Side-chain edits to a minibinder against a bacterial NAD(P)-binding domain-containing protein

The surface covered by the binder consisted of an exposed β-strand, the short helices beside it and their connecting loops, where nonpolar side chains lay among charged ones. It belonged to a bacterial NAD(P)-binding domain-containing protein, and its partner was a minibinder of 91 residues. All structures and binding outcomes described here were computed, and none was measured.

Target sequence: MNNAPNKRVLIVGVGGLGTHMVHEALERGAQVSVLVRNPAKLEASIDVETLGRLHKIFVGDATDPAALDGAMQDIDVVLSGNGAHKKMASEMAQAVHRNHVDKLCWPAGGTNLMSEDALTPAYLAHAGAGFNAEAIYKAHQACIDAIRETGINYVILCPGRMTSAGYRSPDVRSSVRINRPVGMSLSYEDAAWVMLEAAFTDGWDRELVGASTPR

Starting binder sequence: SNATIDLADRSDLASLVQAIGSRHGVDVDRDLARRFVDAAFDQDYETAERVAGEIRADVARKHNGDPDAMSLVELLVKLVYRVAERVAAEQ

Co-folded model of the target and the binder:
Amino acid sequence: MNNAPNKRVLIVGVGGLGTHMVHEALERGAQVSVLVRNPAKLEASIDVETLGRLHKIFVGDATDPAALDGAMQDIDVVLSGNGAHKKMASEMAQAVHRNHVDKLCWPAGGTNLMSEDALTPAYLAHAGAGFNAEAIYKAHQACIDAIRETGINYVILCPGRMTSAGYRSPDVRSSVRINRPVGMSLSYEDAAWVMLEAAFTDGWDRELVGASTPR
Amino acid sequence: SNATIDLADRSDLASLVQAIGSRHGVDVDRDLARRFVDAAFDQDYETAERVAGEIRADVARKHNGDPDAMSLVELLVKLVYRVAERVAAEQ
């Protein structure tokens, strides 16, 4: 039962997005390892059947260079389950560089996509929309800038609000736009699909990738 | 911390079983956990089921048959068997 390349994937953080990325990566036939702070918590995030399919569980802080170097020794692609953390973005990108990992896939926000005419960030259309769009934009941009500064290969997912839907949309690919506005929400299931598609293919390298769940 | 847990390593898996138990306040005996993992990895299913029974009995005694503790034990037994099956299939 292996219909996909045997790509070696490291998922850093197994929360909402990270849990769904583990499932998607395993479904694609990847060798999946994780980096988490508390491995005894994994059972609460992923079921025991999925837990038993992991290759290795690295224990450490994602801002600790030694923990990152240890986790990345035999890894093709790194995917972060967490975003909006500048030090984590910087340390992970630097570790990807040091360990010659092929790509970092990182979650930012729809705030960081460009407007349709590519002159201003899309978040300006949401000013006053009941959340602090500028603060969110700045937090994500700091991560994107830190990643770009290292010169590594990367893909940035730019989702709206993420929630569990309980299923993956039949055609999330049709919602994908390169650095242009998308809908305001993206389910964890759909986000994980886009993240793993970014990890497994080269078509979105060094792009900000927008996607949205219908409705 | 710089620890690595290799699920195909018997010692690492037994330690993970104990750590999950401890997080939920369930005391899984160290020697029993290791004996269970060893038997499962050896594909000695008669011994594995007997040791799993010993784990169930030990946890039931220590935790007064608490249904949550017993449910956790069943999840941990399933975890070990699933890992053992995967390791066997990869060889």

In the starting model, the binder's first strand paired with the target's strand through backbone hydrogen bonds to Ile57 and Val59. Its first helix lay against the target's Pro39, Ala40 and Glu43, and its fourth helix covered the target from Val48 to Leu54. Each design made one edit to the incumbent, the best design up to that point, and was compared with it.

The first design had glycine in place of the binder's Leu16, and the predicted effect was strongly negative. From the first helix, leucine had rested against the target's Pro39, whereas the glycine variant could not be placed reliably on the target. Glycine offers no side chain for packing and tends to destabilize helices, and either property may have contributed.

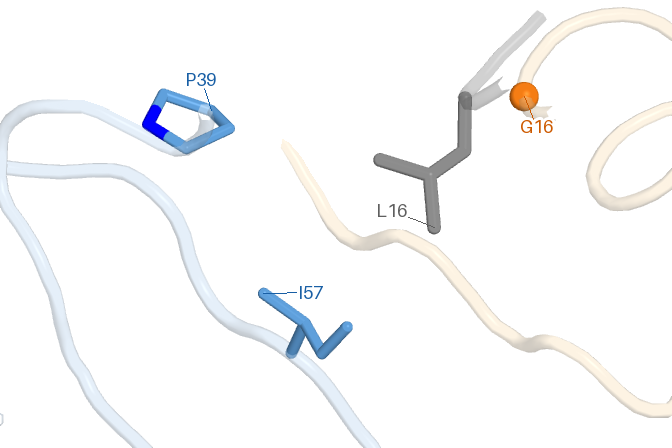
Glycine in place of the binder's Leu16, with the old side chain in gray, the new residue in orange and the target's Pro39 and Ile57 in blue. In every panel, a dashed line is a polar contact in that particular model; some don't hold up in repeat predictions, and the text doesn't count them.

With isoleucine in place of the binder's Arg82, the predicted effect was positive. This arginine in the fourth helix had lain against the target's Glu49 and formed a salt bridge with it. Isoleucine gave up the bridge, stayed against Glu49 and also reached the target's Val48 and Gly52. Broader nonpolar packing was apparently worth more here than a charge pair, for which surrounding water competes. This design became the incumbent.

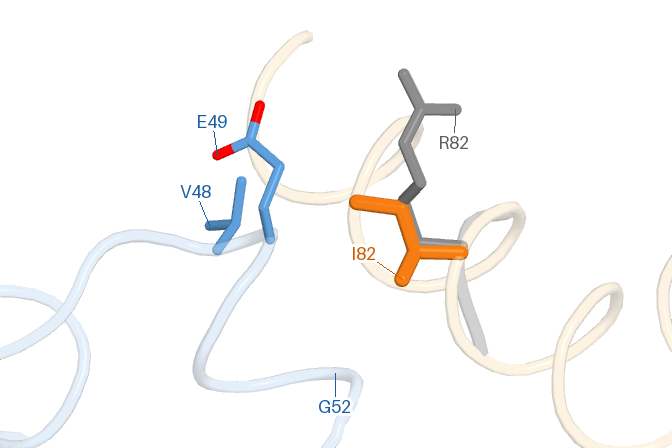
Isoleucine in place of the binder's Arg82, beside the target's Val48, Glu49 and Gly52.

Phenylalanine in place of Leu7, in the loop after the binder's first strand, had a strongly negative predicted effect. Leucine had fitted against the target's Gly52 and Leu54. The ring kept Gly52 but traded Leu54 for Leu51 and Ile57, and the binder's Ile82 lost contact with the target's Val48. The bulkier, more rigid side chain may have disturbed the seating of the nearby fourth helix.

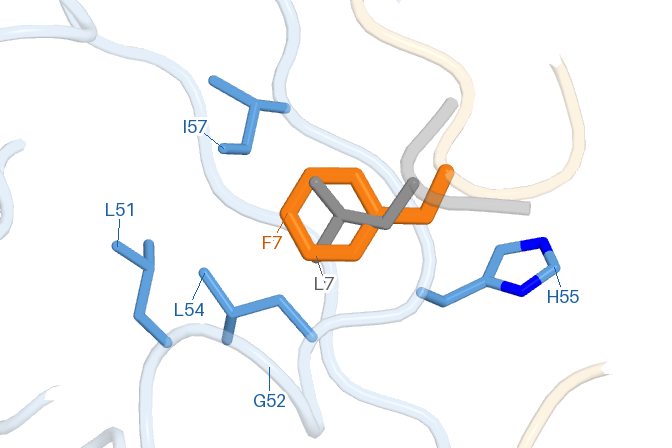
Phenylalanine in place of the binder's Leu7, among the target's Leu51, Gly52, Leu54, His55 and Ile57.

For tryptophan in place of the binder's Asp6, the predicted effect was large and negative. Aspartate, in the first strand, had only grazed the target's His55 and Lys56, yet the variant yielded no dependable model of the complex. The loss of such faint contacts did not explain so large a change.

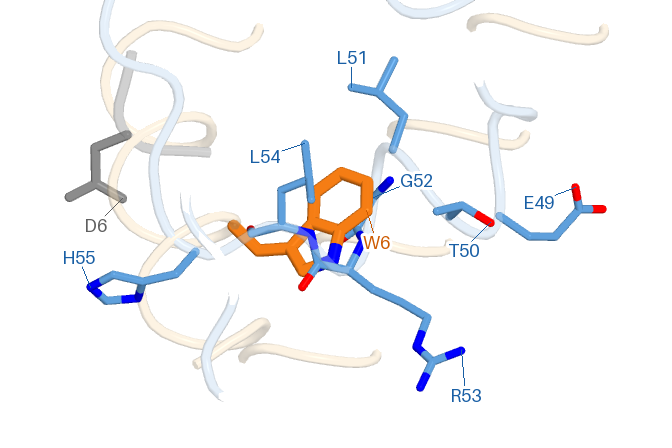
Tryptophan in place of the binder's Asp6, with the variant superposed on the earlier design's pose near target residues Glu49 to His55.

The next design carried methionine in place of the binder's Ile5, with a strongly negative predicted effect. Isoleucine had nestled among the target's Pro39, Ile57 and Val59 while its backbone hydrogen-bonded to that of Ile57. With methionine, the binder's position became uncertain. Methionine is also nonpolar, but it is more flexible and less inclined to form strands, so it may have supported the pairing poorly.

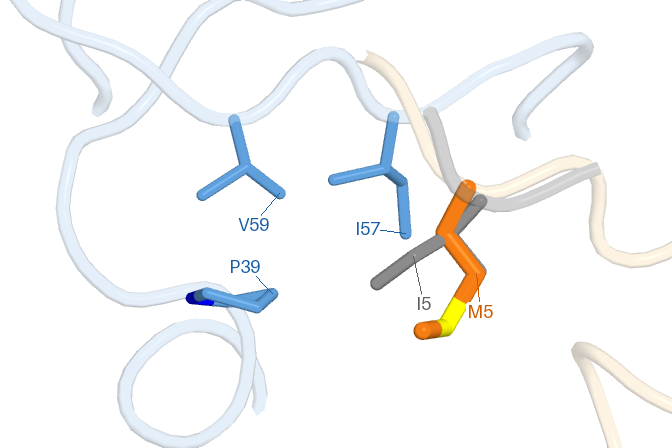
Methionine in place of the binder's Ile5, with the variant superposed on the earlier design's pose beside the target's Pro39, Ile57 and Val59.

Arginine in place of Leu75, in the binder's fourth helix, gave a positive predicted effect. Leucine had touched the target's Val48, and arginine instead formed a salt bridge with the target's Glu43. A long, positively charged side chain seemed to suit a position within reach of that carboxylate. The edit was carried forward alongside Ile82.

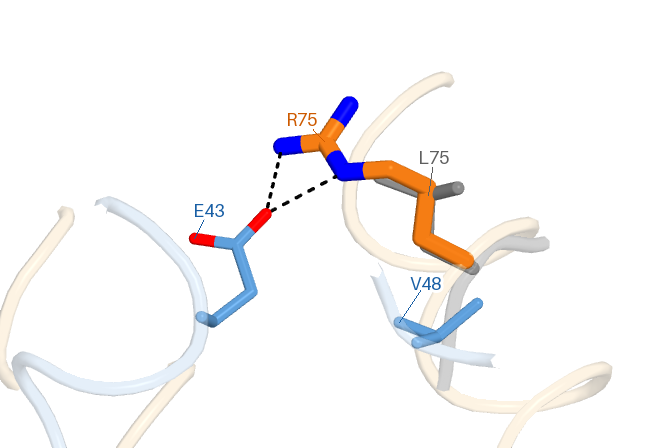
Arginine in place of the binder's Leu75, with the target's Glu43 and Val48.

When methionine stood in place of the binder's Ser1, the predicted effect was neutral. The terminal serine had brushed the target's Val59 and Gly60, and methionine made no lasting contact. Chain ends are often mobile, which may explain why extra nonpolar surface brought no benefit.

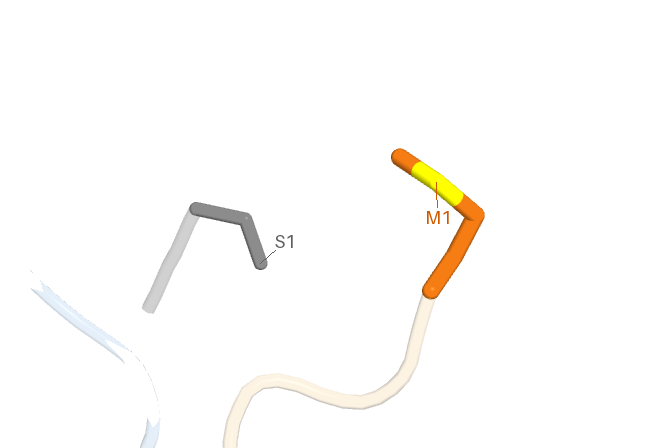
Methionine in place of the binder's Ser1, with the old binder superposed on the new pose and no target residue near enough to be drawn.

Asparagine in place of the same Ser1 also had a neutral predicted effect. Like serine, it only skimmed the target's Val59 and Gly60, consistent with a position that contributed little to the interface. The incumbent kept its serine.

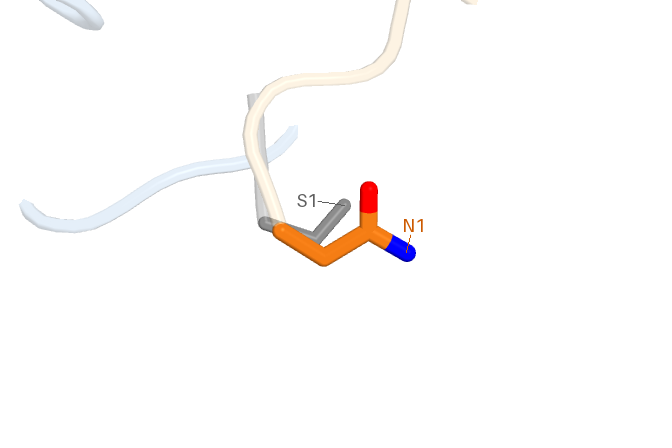
Asparagine in place of the binder's Ser1, with no target residue near enough to be drawn.

The predicted effect of serine in place of Ala19, in the binder's first helix, was negligible. Both small side chains made only glancing contact with the target's Ala40, and the added hydroxyl gained no hydrogen bond to the target. Alanine was retained.

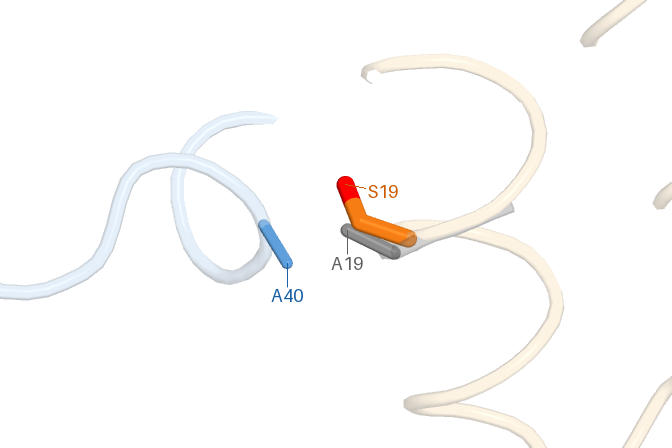
Serine in place of the binder's Ala19, near the target's Ala40.

Tyrosine in place of the binder's Ile5 had a strongly positive predicted effect. It preserved the backbone hydrogen bond to the target's Ile57 and the packing against Ile57 and Val59, although it no longer met Pro39. Its neighbours gained contacts: the binder's Asn2 hydrogen-bonded to the target's Asp64, Asp6 settled against the target's Lys56, and Leu7 formed a backbone hydrogen bond with the target's His55. In the binder's first helix, Leu16, Ile20 and Arg23 lost their packing against the target's Pro39, Ala40 and Lys41, respectively.

The binder thus appeared to shift toward a longer strand pairing. Tyrosine, like isoleucine, favors strands and has a more constrained shape than methionine, which could account for the opposite outcomes of the two edits at this position. The design became the incumbent, carrying Tyr5, Arg75 and Ile82.

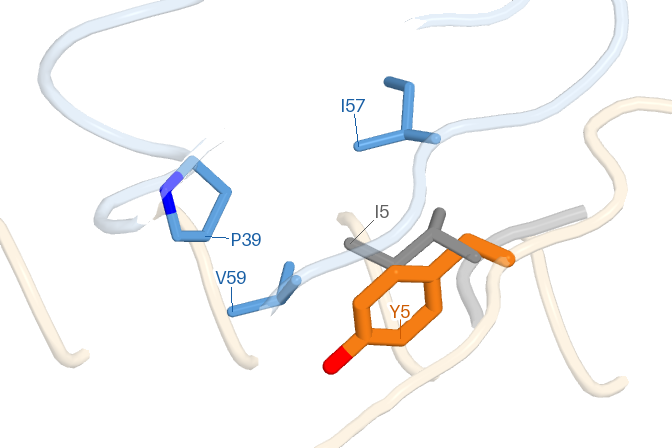
Tyrosine in place of the binder's Ile5, with the target's Pro39, Ile57 and Val59.

With glutamine in place of the binder's Leu79, the predicted effect was strongly negative. From the fourth helix, leucine had covered the target's Val48 and Leu51, and without it no convincing arrangement of the complex emerged. A polar amide on this hydrophobic patch would probably shed water without finding replacement hydrogen bonds.

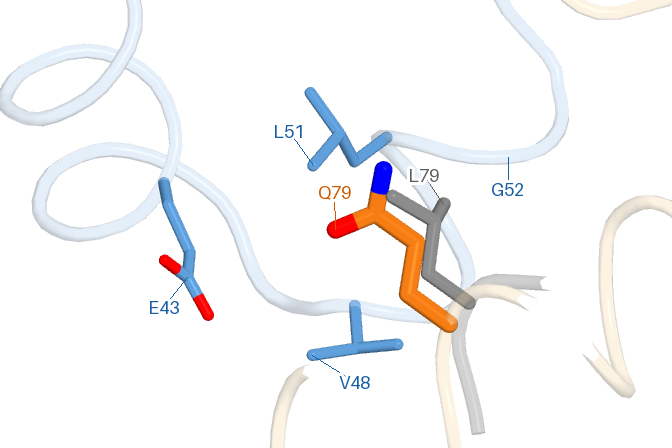
Glutamine in place of the binder's Leu79, near the target's Glu43, Val48, Leu51 and Gly52.

Asparagine in place of the binder's Ile82 produced a negative predicted effect. Where isoleucine had sat snugly against the target's Val48, Glu49 and Gly52, asparagine scarcely reached the first two. Elsewhere, the binder's Asn2 lost the target's Asp64 and Ala67, and packing against the target's Val59 passed from the binder's Tyr5 to Ala3. The binder's Arg23 gained a salt bridge to the target's Glu43 and its Arg75 met the target's Val48, evidently without making up the difference. As in the comparison with arginine, position 82 seemed to favor nonpolar packing, and isoleucine stayed.

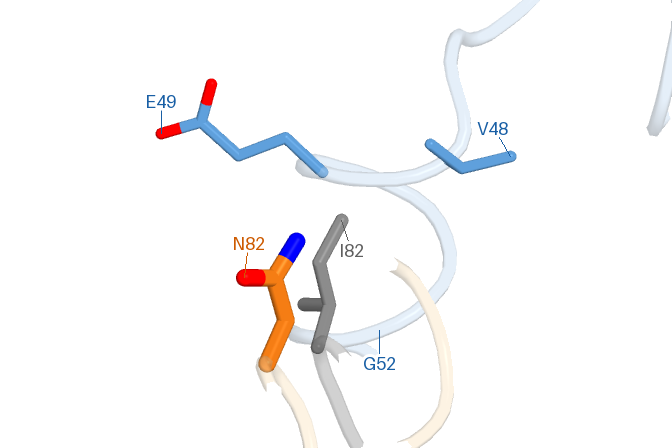
Asparagine in place of the binder's Ile82, beside the target's Val48, Glu49 and Gly52.

For glutamine in place of the binder's Leu7, the predicted effect was sharply negative. In the incumbent, leucine lay against the target's Gly52, Leu54 and Ile57, with its backbone bonded to His55. The glutamine variant had no well-defined position on the target. Together with the phenylalanine result, this suggested that the site required both the nonpolar character and the shape of leucine.

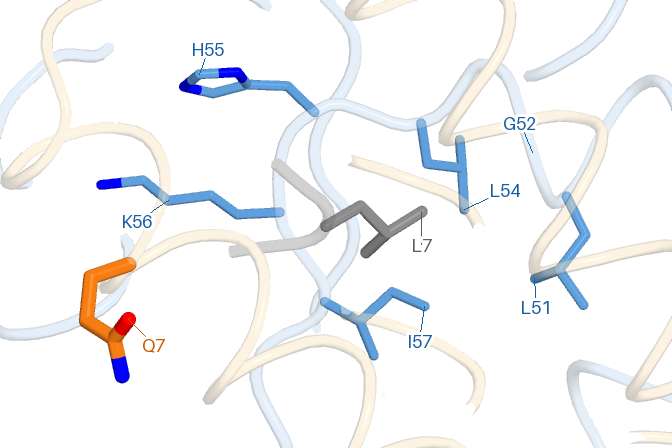
Glutamine in place of the binder's Leu7, with the variant superposed on the earlier design's pose near the target's Gly52, Leu54, His55 and Ile57.

Tryptophan in place of Arg23, in the binder's first helix, was neutral in its predicted effect. Arginine had hydrogen-bonded to the target's Asn38 and leaned on Pro39 and Ala40. Tryptophan lay against the same residues without the hydrogen bond, so added packing may have roughly offset the lost polar contact. The incumbent was unchanged.

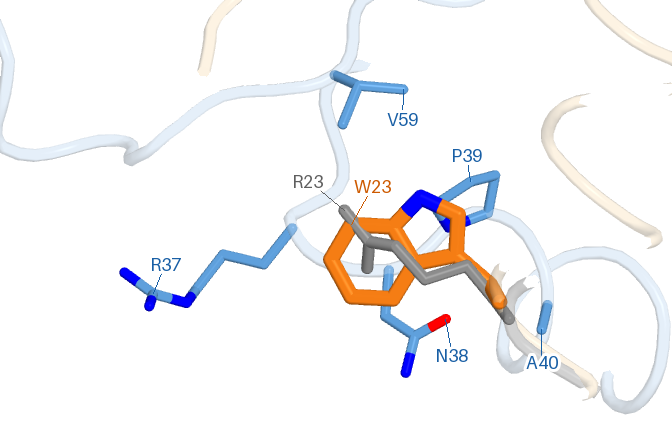
Tryptophan in place of the binder's Arg23, with the target's Arg37, Asn38, Pro39, Ala40 and Val59.

A design with glutamate in place of Leu72, in the binder's fourth helix, showed no appreciable predicted effect. Leucine had made marginal contact with the target's Glu43, and glutamate, which shares that residue's charge, made no steady contact. The binder's Ala3, Arg23 and Arg75 gained interactions with the target's Val59, Glu43 and Val48, respectively, while its Asn2, Tyr5 and Ile20 lost theirs with the target's Asp64, Val59 and Pro39. These changes apparently balanced, and the edit was not kept.

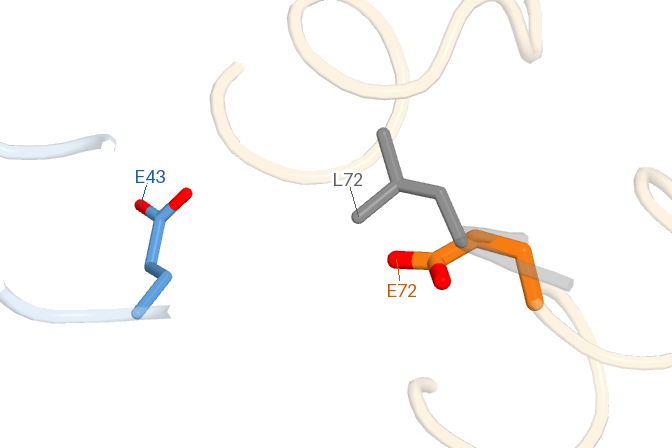
Glutamate in place of the binder's Leu72, near the target's Glu43.

The best design overall combined tyrosine in place of Ile5, arginine in place of Leu75 and isoleucine in place of Arg82. Relative to the start, the predicted effect was strongly positive, and the interface was modelled with confidence.

Final binder sequence: SNATYDLADRSDLASLVQAIGSRHGVDVDRDLARRFVDAAFDQDYETAERVAGEIRADVARKHNGDPDAMSLVERLVKLVYIVAERVAAEQ

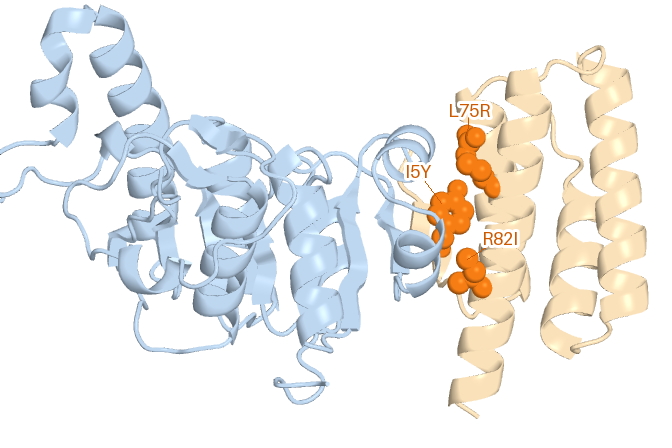
The whole final complex, with the target in pale blue, the binder in pale orange and the binder's changed side chains, Tyr5, Arg75 and Ile82, as orange spheres.

The predictions favored a binder that paired its backbone with the target from His55 to Val59, with tyrosine at binder position 5 and leucine at position 7. In the fourth helix they favored aliphatic side chains, Leu79 and Ile82, over the target's surface from Val48 to Gly52, and a positively charged Arg75 within reach of the target's Glu43. In the first helix they favored keeping Leu16, which lay against the target's Ile57 in the final model.

Binder positions 1, 19, 23 and 72 tolerated the replacements tried but gained nothing from them. The choices to avoid, according to the predictions, were polar amides at positions 7, 79 and 82, glycine at 16, methionine at 5, tryptophan at 6 and phenylalanine at 7.